# Substitutions in a nanobody against a four-helix bundle

Target, a four-helix bundle protein from Bacteroidota: MKSHKDLDIYNLAFEYAVEVHKLTLKLPKYELYEQGSQVRRSSKSIKDNIIEGYGRKAYKNDFIKFLIYAYASLLECKSQLEMISQLYPDLEVESMIVKYDELGAKIYKFTNYVESNWKTNR

Starting nanobody: QVQLVESGGGLVQAGGSLRLSCAASGLGFRFYGFGWFRQAPGKEREFVAAISFDGRTDYADSVKGRFTISRDNSKNTQYLQMNSLKPEDTAVYYCAAVEVTRTFREEDFQYWGQGTQVTVSS

The two are predicted to dock like this:
Amino acid sequence: MKSHKDLDIYNLAFEYAVEVHKLTLKLPKYELYEQGSQVRRSSKSIKDNIIEGYGRKAYKNDFIKFLIYAYASLLECKSQLEMISQLYPDLEVESMIVKYDELGAKIYKFTNYVESNWKTNR
Amino acid sequence: QVQLVESGGGLVQAGGSLRLSCAASGLGFRFYGFGWFRQAPGKEREFVAAISFDGRTDYADSVKGRFTISRDNSKNTQYLQMNSLKPEDTAVYYCAAVEVTRTFREEDFQYWGQGTQVTVSS
């Protein structure tokens, strides 16, 4: 039986959430519970929405809905990283932004694949 | 990236009905929320209705119960059904789109149509 851990997008979302968590620890102390908290929450939400969708994958539209929620969380996460990049240019945030661009493309492509190829009614 | 084209505007008697259409071209219709805004001469543009990517709707108080926004993902089109029209509904109606977010604000709409005139005569 396949699980959500066979999904490339889930594994990458998880890995990147861990990287973002560690990166936020390099922010100034007052950011830990401001911008750091925001981006930790959004980065973890990506994988959480992927797993929610996977649990509902028998229903095409439910799967797609949560994949789109994951994509929305990714856009939020990228926006927050872009702000951090502007405020703290000495942190190497831009490599994470590139990684999230790539993950976003993968989620987008997989969602369109599900839309085109999943059978309605299961 | 998405292009929006309104249609269905025109002249109608008070108490009548019109259905506006907004066809979207470009990638990923399901990744957008949509809205309708209107602007009467000499007035500020005002919110009319919005529909999220997953079908949740919101309406200005002035149109609740009379207007219905809907979307058809298979036709890449969103609609505004306007019933019980009043002369004060006379305006240029604009359809608009916003890339999906977990929460969206009206100021976040990124793409706009050219507008279609609706005129309600007494």
């Amino acid at each position: 039986m396949k699980s959500h851990k066979d999904l490339d997008i889930y594994n990458l979302a998880f890995e990147y959430a861990v990287e973002v968590h560690k990166l936020t620890l390099k922010l100034p102390k007052y950011e830990l519970y401001e911008q750091g908290s925001q981006v930790r929450r959004s980065s973890k939400s990506i994988k959480d929405n992927i797993i929610e969708g996977y649990g509902r994958k028998a229903y095409k539209n439910d799967f797609i809905k949560f994949l789109i929620y994951a994509y929305a969380s990714l856009l939020e996460c990228k926006s927050q990283l872009e702000m951090i990049s502007q405020l703290y240019p000495d942190l190497e945030v831009e490599s994470m932004i590139v990684k999230y661009d790539e993950l976003g493309a993968k989620i987008y492509k997989f969602t369109n694949y599900v839309e085109s190829n999943w059978k309605t009614n299961r | 990236q998405v292009q929006l084209v309104e249609s269905g505007g025109g002249l109608v008697q008070a108490g009548g009905s019109l259905r506006l259409s907004c066809a979207a071209s470009g990638l990923g219709f399901r990744f957008y929320g949509f809205g309708w805004f209107r602007q009467a001469p000499g007035k500020e543009r005002e919110f009319v209705a919005a529909i999220s990517f997953d079908g949740r709707t919101d309406y200005a108080d002035s149109v609740k119960g009379r207007f219905t926004i809907s979307r058809d993902n298979s036709k890449n089109t969103q609609y505004l059904q306007m019933n019980s029209l009043k002369p004060e509904d006379t305006a240029v109606y604009y359809c608009a789109a916003v890339e999906v977010t977990r929460t969206f604000r009206e100021e976040d709409f990124q793409y706009w149509g050219q507008g279609t005139q609706v005129t309600v005569s007494s």

The site lay on the target's helices. In the binder's CDR1 loop, the Gly28 backbone hydrogen-bonded to target Tyr108, Arg30 formed a hydrogen bond with Asn61 and a salt bridge with Glu115, and Phe31 rested against Ile68, Tyr71, Tyr108 and Thr111. In CDR2, Phe53 lay against target Lys65, Ile68 and Tyr69, while Asp54 met Lys65 and hydrogen-bonded to Tyr69. In CDR3, Val100 touched target Ile68 and Ala72.

All structures and binding effects here are computed predictions, not experimental findings. Numbering is sequential along each chain, and every substitution is in the binder. Each variant was made from, and compared with, the best design so far, called the working design.

## G28Y and F53W

The model indicated that G28Y with F53W weakened the interface. Both enlarged residues that already touched the target, but no reliable pose emerged to show whether either was at fault.

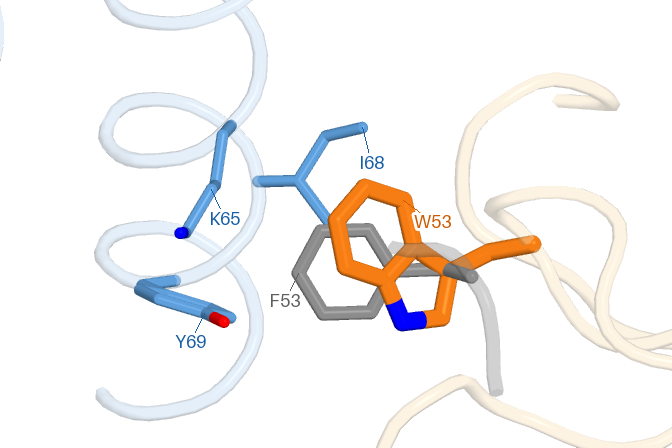
F53W beside target Lys65, Ile68 and Tyr69, with the old side chain gray, the new one orange and target residues blue. Only one of the repeated predictions is pictured each time, with dashes for its possible hydrogen bonds; the text goes by what most predictions agree on, which may be fewer bonds.

## G28V, F31V, V100M and R102T

The variant carrying G28V, F31V, V100M and R102T was predicted to be a much weaker binder. Its placement was uncertain. Valine could hardly cover the hydrophobic patch beneath Phe31, a possible cause, although the substitutions were not separated.

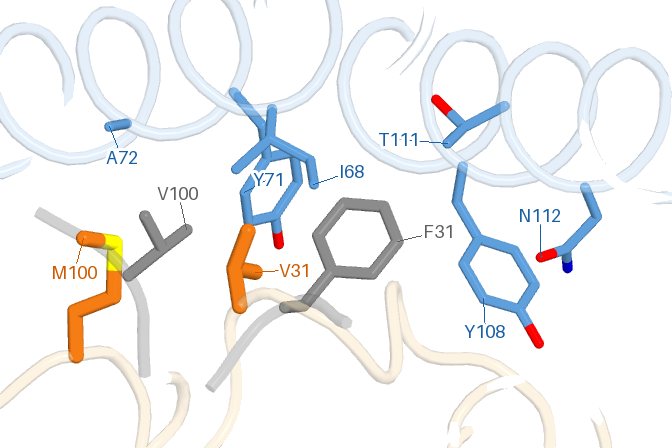
F31V and V100M with target Ile68, Tyr71, Ala72 and Tyr108.

## L27W and F53L

Against the target, L27W with F53L made for a far worse binder in the model. Leu27 had only grazed target Tyr108, whereas Phe53 had lain against Lys65, Ile68 and Tyr69. Losing that ring may have mattered, but no dependable pose was found.

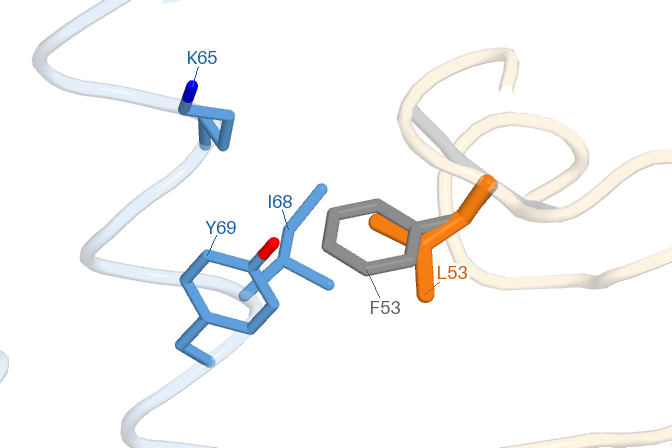
F53L, laid onto the earlier pose, with target Lys65, Ile68 and Tyr69.

## F29Y and F53W

With F29Y and F53W in place, the nanobody was expected to bind better, and this became the working design. The pose shifted. Phe29 had made no stable contact, but Tyr29 lay against target Ala105, Tyr108 and Lys109. Trp53 kept Ile68 and exchanged Lys65 and Tyr69 for Tyr108, Thr111 and Glu115.

Binder Phe31 also reached Ile107, Asp54 met Ile68, and Glu99 hydrogen-bonded to Tyr71. The added packing apparently outweighed the loss of the Gly28 hydrogen bond and the Arg30 salt bridge.

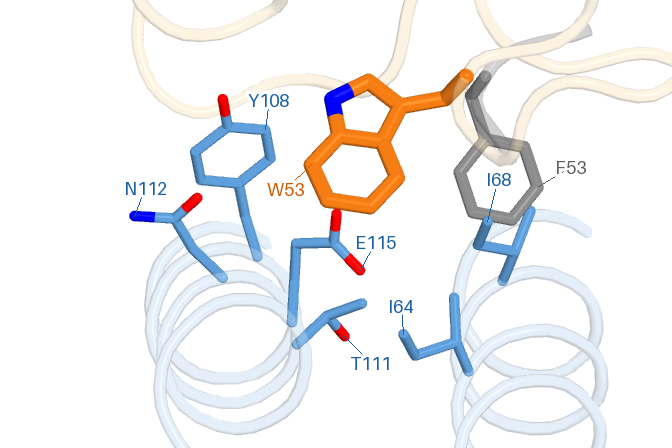
F53W, with the old binder laid onto the new pose, near target Ile68, Tyr108, Thr111 and Glu115.

## F31L and R102P

F31L with R102P left the predicted hold on the target much looser, with no trustworthy pose. Leucine lacks the flat ring that Phe31 set among target Ile68, Tyr71, Ile107, Tyr108 and Thr111. Arg102 had no lasting contact, but proline there could have distorted CDR3.

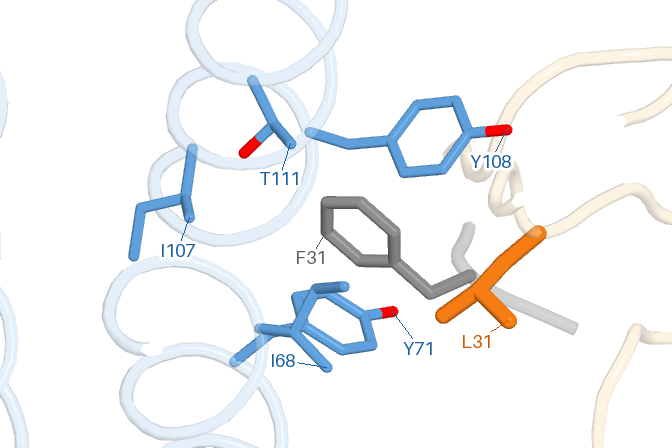
F31L among target Ile68, Tyr71, Ile107, Tyr108 and Thr111.

## G28Y, R30M, V100P and T101G

According to the model, G28Y, R30M, V100P and T101G together strengthened the interface, and all were carried forward. The pose moved again. Where Gly28 had lost contact, Tyr28 lay against target Tyr71, Gly104, Ala105 and Tyr108; small residues such as glycine and alanine leave room on a helix for a ring. Arg30 had only skimmed Tyr71 and Tyr108, whereas Met30 stretched along Tyr108, Thr111, Asn112 and Glu115.

Pro100 kept valine's contact with target Tyr71 and traded Ile68 and Ala72 for Leu75. Gly101 brushed Ile68 and Tyr69, where threonine had made no firm contact. Binder Trp53 gained Asn61 and Lys65, while Tyr29 largely withdrew. No substitution could be credited alone, and G28Y's earlier appearance in a losing pair suggested that context mattered.

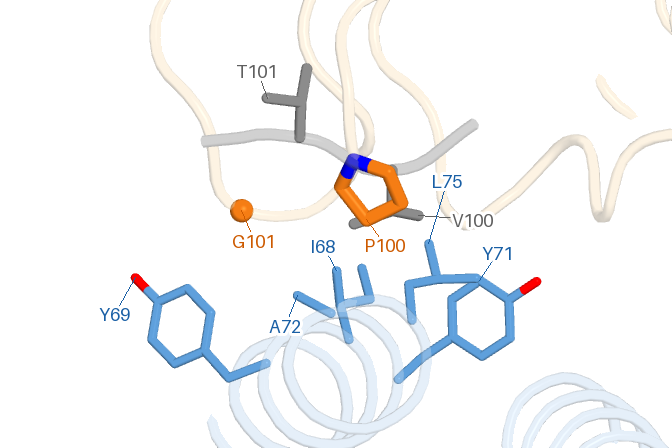
V100P and T101G with target Ile68, Tyr69, Tyr71, Ala72 and Leu75.

## Y28S, Y29F, F31R and P100N

Combining Y28S, Y29F, F31R and P100N gave a far weaker predicted binder that could not be placed reliably. Tyr28, Phe31 and Pro100 had all met target Tyr71, and their polar or charged replacements probably suited that surface poorly.

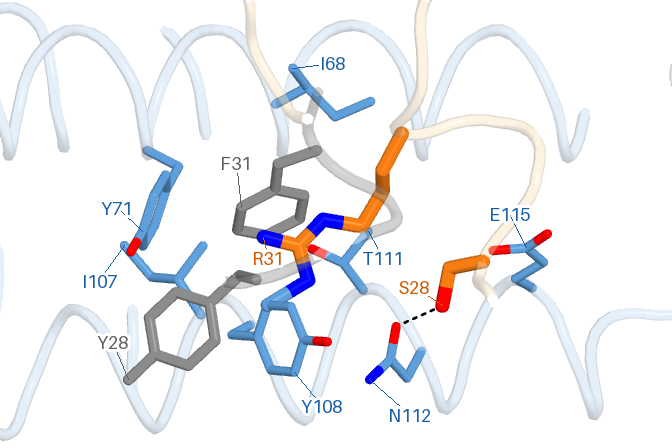
F31R and Y28S with target Ile68, Tyr71, Ile107 and Tyr108.

## T103S

T103S made for an essentially unchanged binder in the model and was not kept. Neither threonine nor serine at this CDR3 position engaged the target consistently.

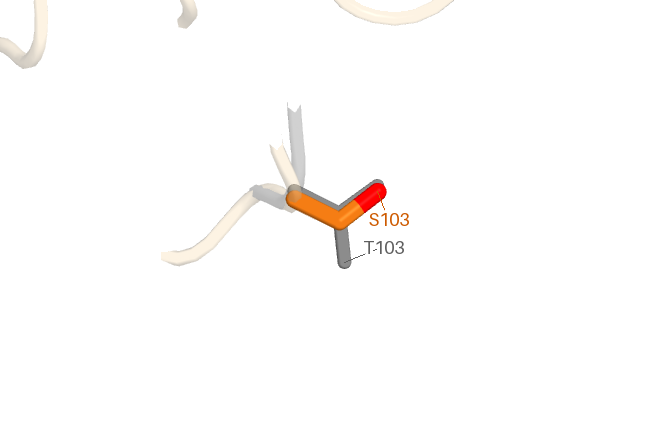
T103S, with no target residue close enough to draw.

## Y29R and Y32I

With Y29R and Y32I, the nanobody was expected to bind far worse and had no convincing pose. Tyr29 had only brushed target Tyr108, and Tyr32 only Tyr71 and Leu75. Such light contacts did not explain the loss; the rings may have supported CDR1 itself.

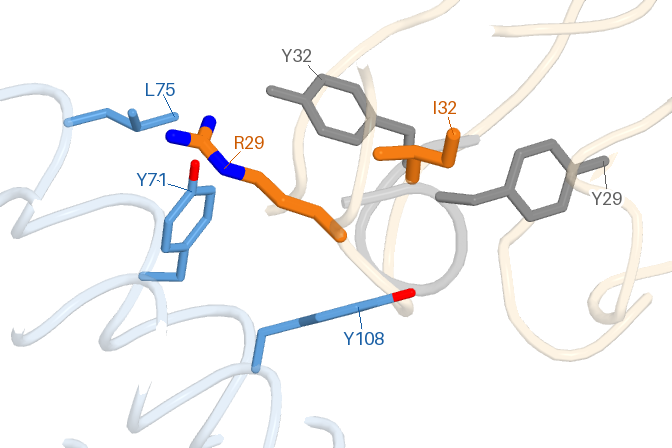
Y29R and Y32I, laid onto the earlier pose, with target Tyr71, Leu75 and Tyr108.

## M30Q

M30Q alone left the computed hold much looser and the pose unresolved. Glutamine is about as long as methionine but ends in a polar amide. The stretch from target Tyr108 to Glu115 therefore seemed to favor a nonpolar chain, despite its own polar groups.

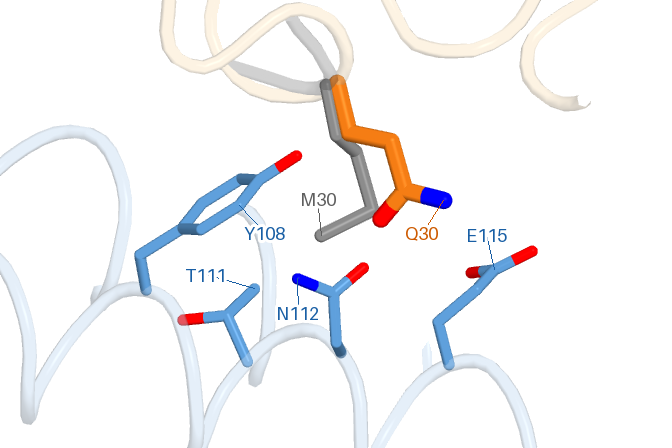
M30Q, laid onto the earlier pose, with target Tyr108, Thr111, Asn112 and Glu115.

## Y28N

The model indicated that Y28N greatly weakened the interface, leaving no settled pose. Asparagine was probably too short and polar to replace the ring between target Tyr71, Gly104, Ala105 and Tyr108.

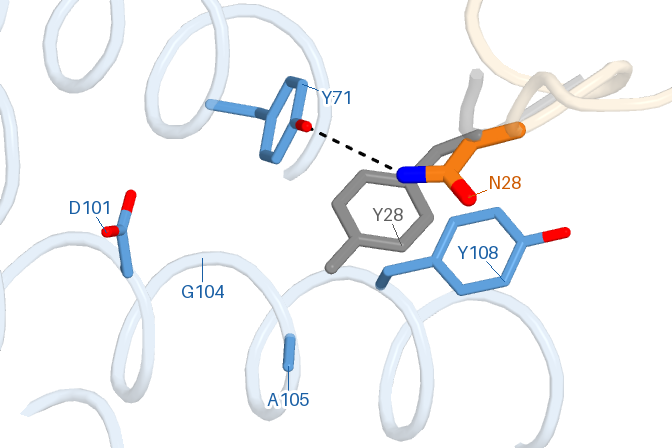
Y28N with target Tyr71, Gly104, Ala105 and Tyr108.

## E99M

The E99M variant was predicted to be a stronger binder and became the working design. Glu99 in CDR3 no longer had a stable partner, and Met99 only grazed target Leu75. That contact explained little; removing a charge beside a hydrophobic surface may have helped.

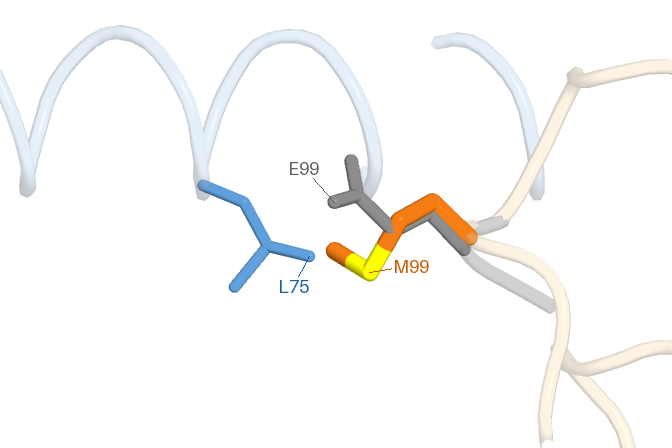
E99M beside target Leu75.

## Y28F and Y29N

Y28F with Y29N made for a far worse predicted binder, in a shifted pose. Phe28 retained target Tyr71 and Tyr108 but lost Gly104 and Ala105, while Asn29 gave up the light touch on Tyr108. Either the missing hydroxyl at 28 or the missing ring at 29 could have been responsible.

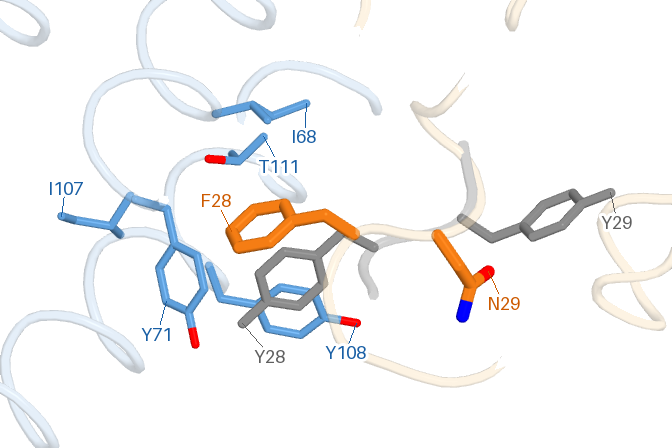
Y28F and Y29N, with the old binder laid onto the new pose, near target Ile68, Tyr71 and Tyr108.

## P100E

With P100E in place, binding was expected to be far worse. Pro100 had nestled against target Tyr71, Ala72 and Leu75, whereas Glu100 met only Tyr69. Binder Met99 gained Tyr71, evidently without compensating. A carboxylate probably suited the nonpolar patch poorly, and the loop also lost proline's rigidity.

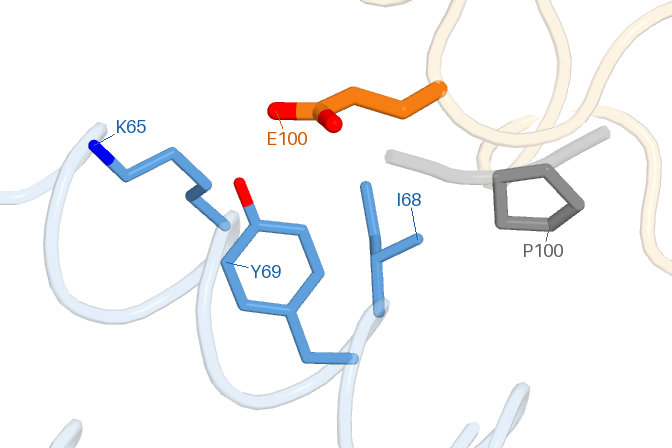
P100E, with the old binder laid onto the new pose, near target Lys65, Ile68 and Tyr69.

## Y29F

Y29F left the predicted hold about as it was and was not adopted. Either ring merely skimmed target Tyr108, although binder Met30 lost its contact with that residue. The hydroxyl at 29 appeared dispensable in this background.

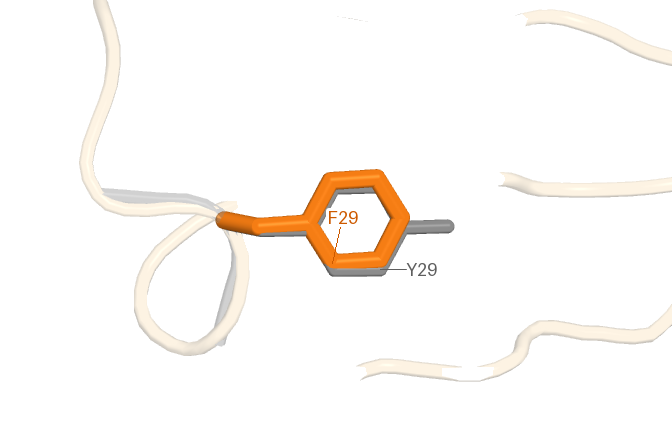
Y29F, with no target residue near enough to draw.

## Y28W

In the model, Y28W weakened the interface. Trp28 kept target Tyr71, Ala105 and Tyr108 but lost Gly104, suggesting that the larger ring fitted less closely than tyrosine.

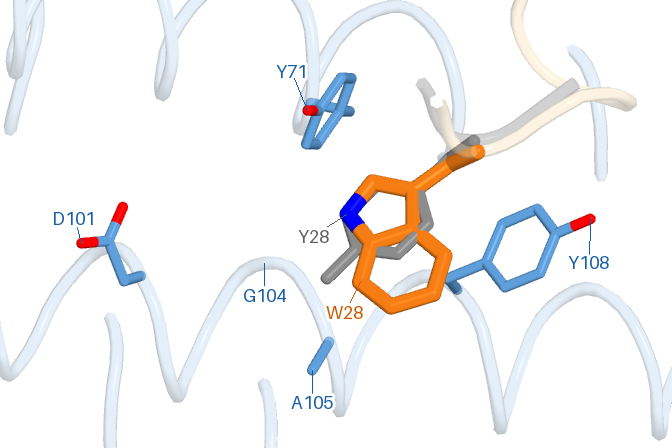
Y28W with target Tyr71, Gly104, Ala105 and Tyr108.

## Y28H and Y29D

The variant with Y28H and Y29D was computed to be a much weaker binder, without a credible pose. Histidine offered a smaller, more polar ring to the surface around target Gly104, and aspartate replaced the neighboring ring with a charge. Their effects could not be separated.

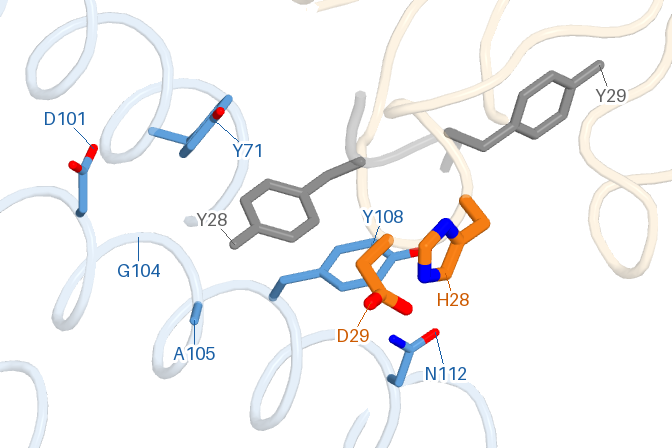
Y28H and Y29D, laid onto the earlier pose, with target Tyr71, Gly104, Ala105 and Tyr108.

## The resulting design and what the target favors

The best design carried G28Y, F29Y, R30M, F53W, E99M, V100P and T101G. It had a confidently modelled interface and was predicted to bind far better than the starting nanobody.

Final sequence: QVQLVESGGGLVQAGGSLRLSCAASGLYYMFYGFGWFRQAPGKEREFVAAISWDGRTDYADSVKGRFTISRDNSKNTQYLQMNSLKPEDTAVYYCAAVMPGRTFREEDFQYWGQGTQVTVSS

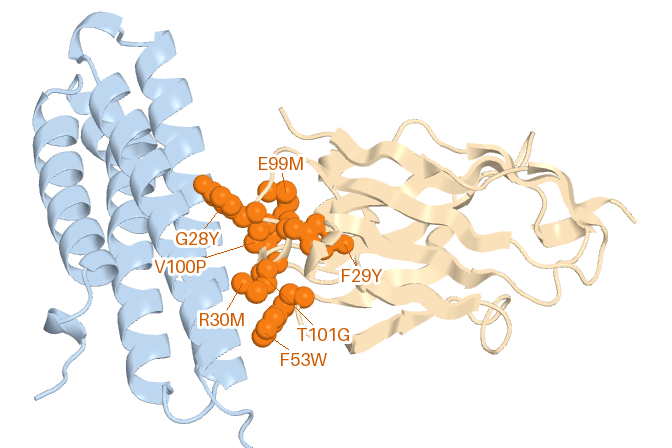
The final complex, with the target pale blue, the binder pale orange and side chains that differ from the start as orange spheres.

The predictions favored aromatic and nonpolar packing from binder positions 28, 30, 31, 53 and 100. Single substitutions supported tyrosine at 28, over target Gly104 and Ala105; methionine at 30, along Thr111, Asn112 and Glu115; and proline at 100, against Tyr71, Ala72 and Leu75. Phenylalanine at 31, between target Ile68, Tyr71 and Tyr108, and tryptophan at 53, against Asn61, Ile64, Lys65 and Ile68, were supported less directly, having been changed only in combinations.

At the margins, the model preferred methionine to glutamate at binder position 99 and accepted tyrosine or phenylalanine at 29. It disfavored asparagine or tryptophan at 28, glutamine at 30, glutamate at 100, and every combination that removed the ring at 29 or 31.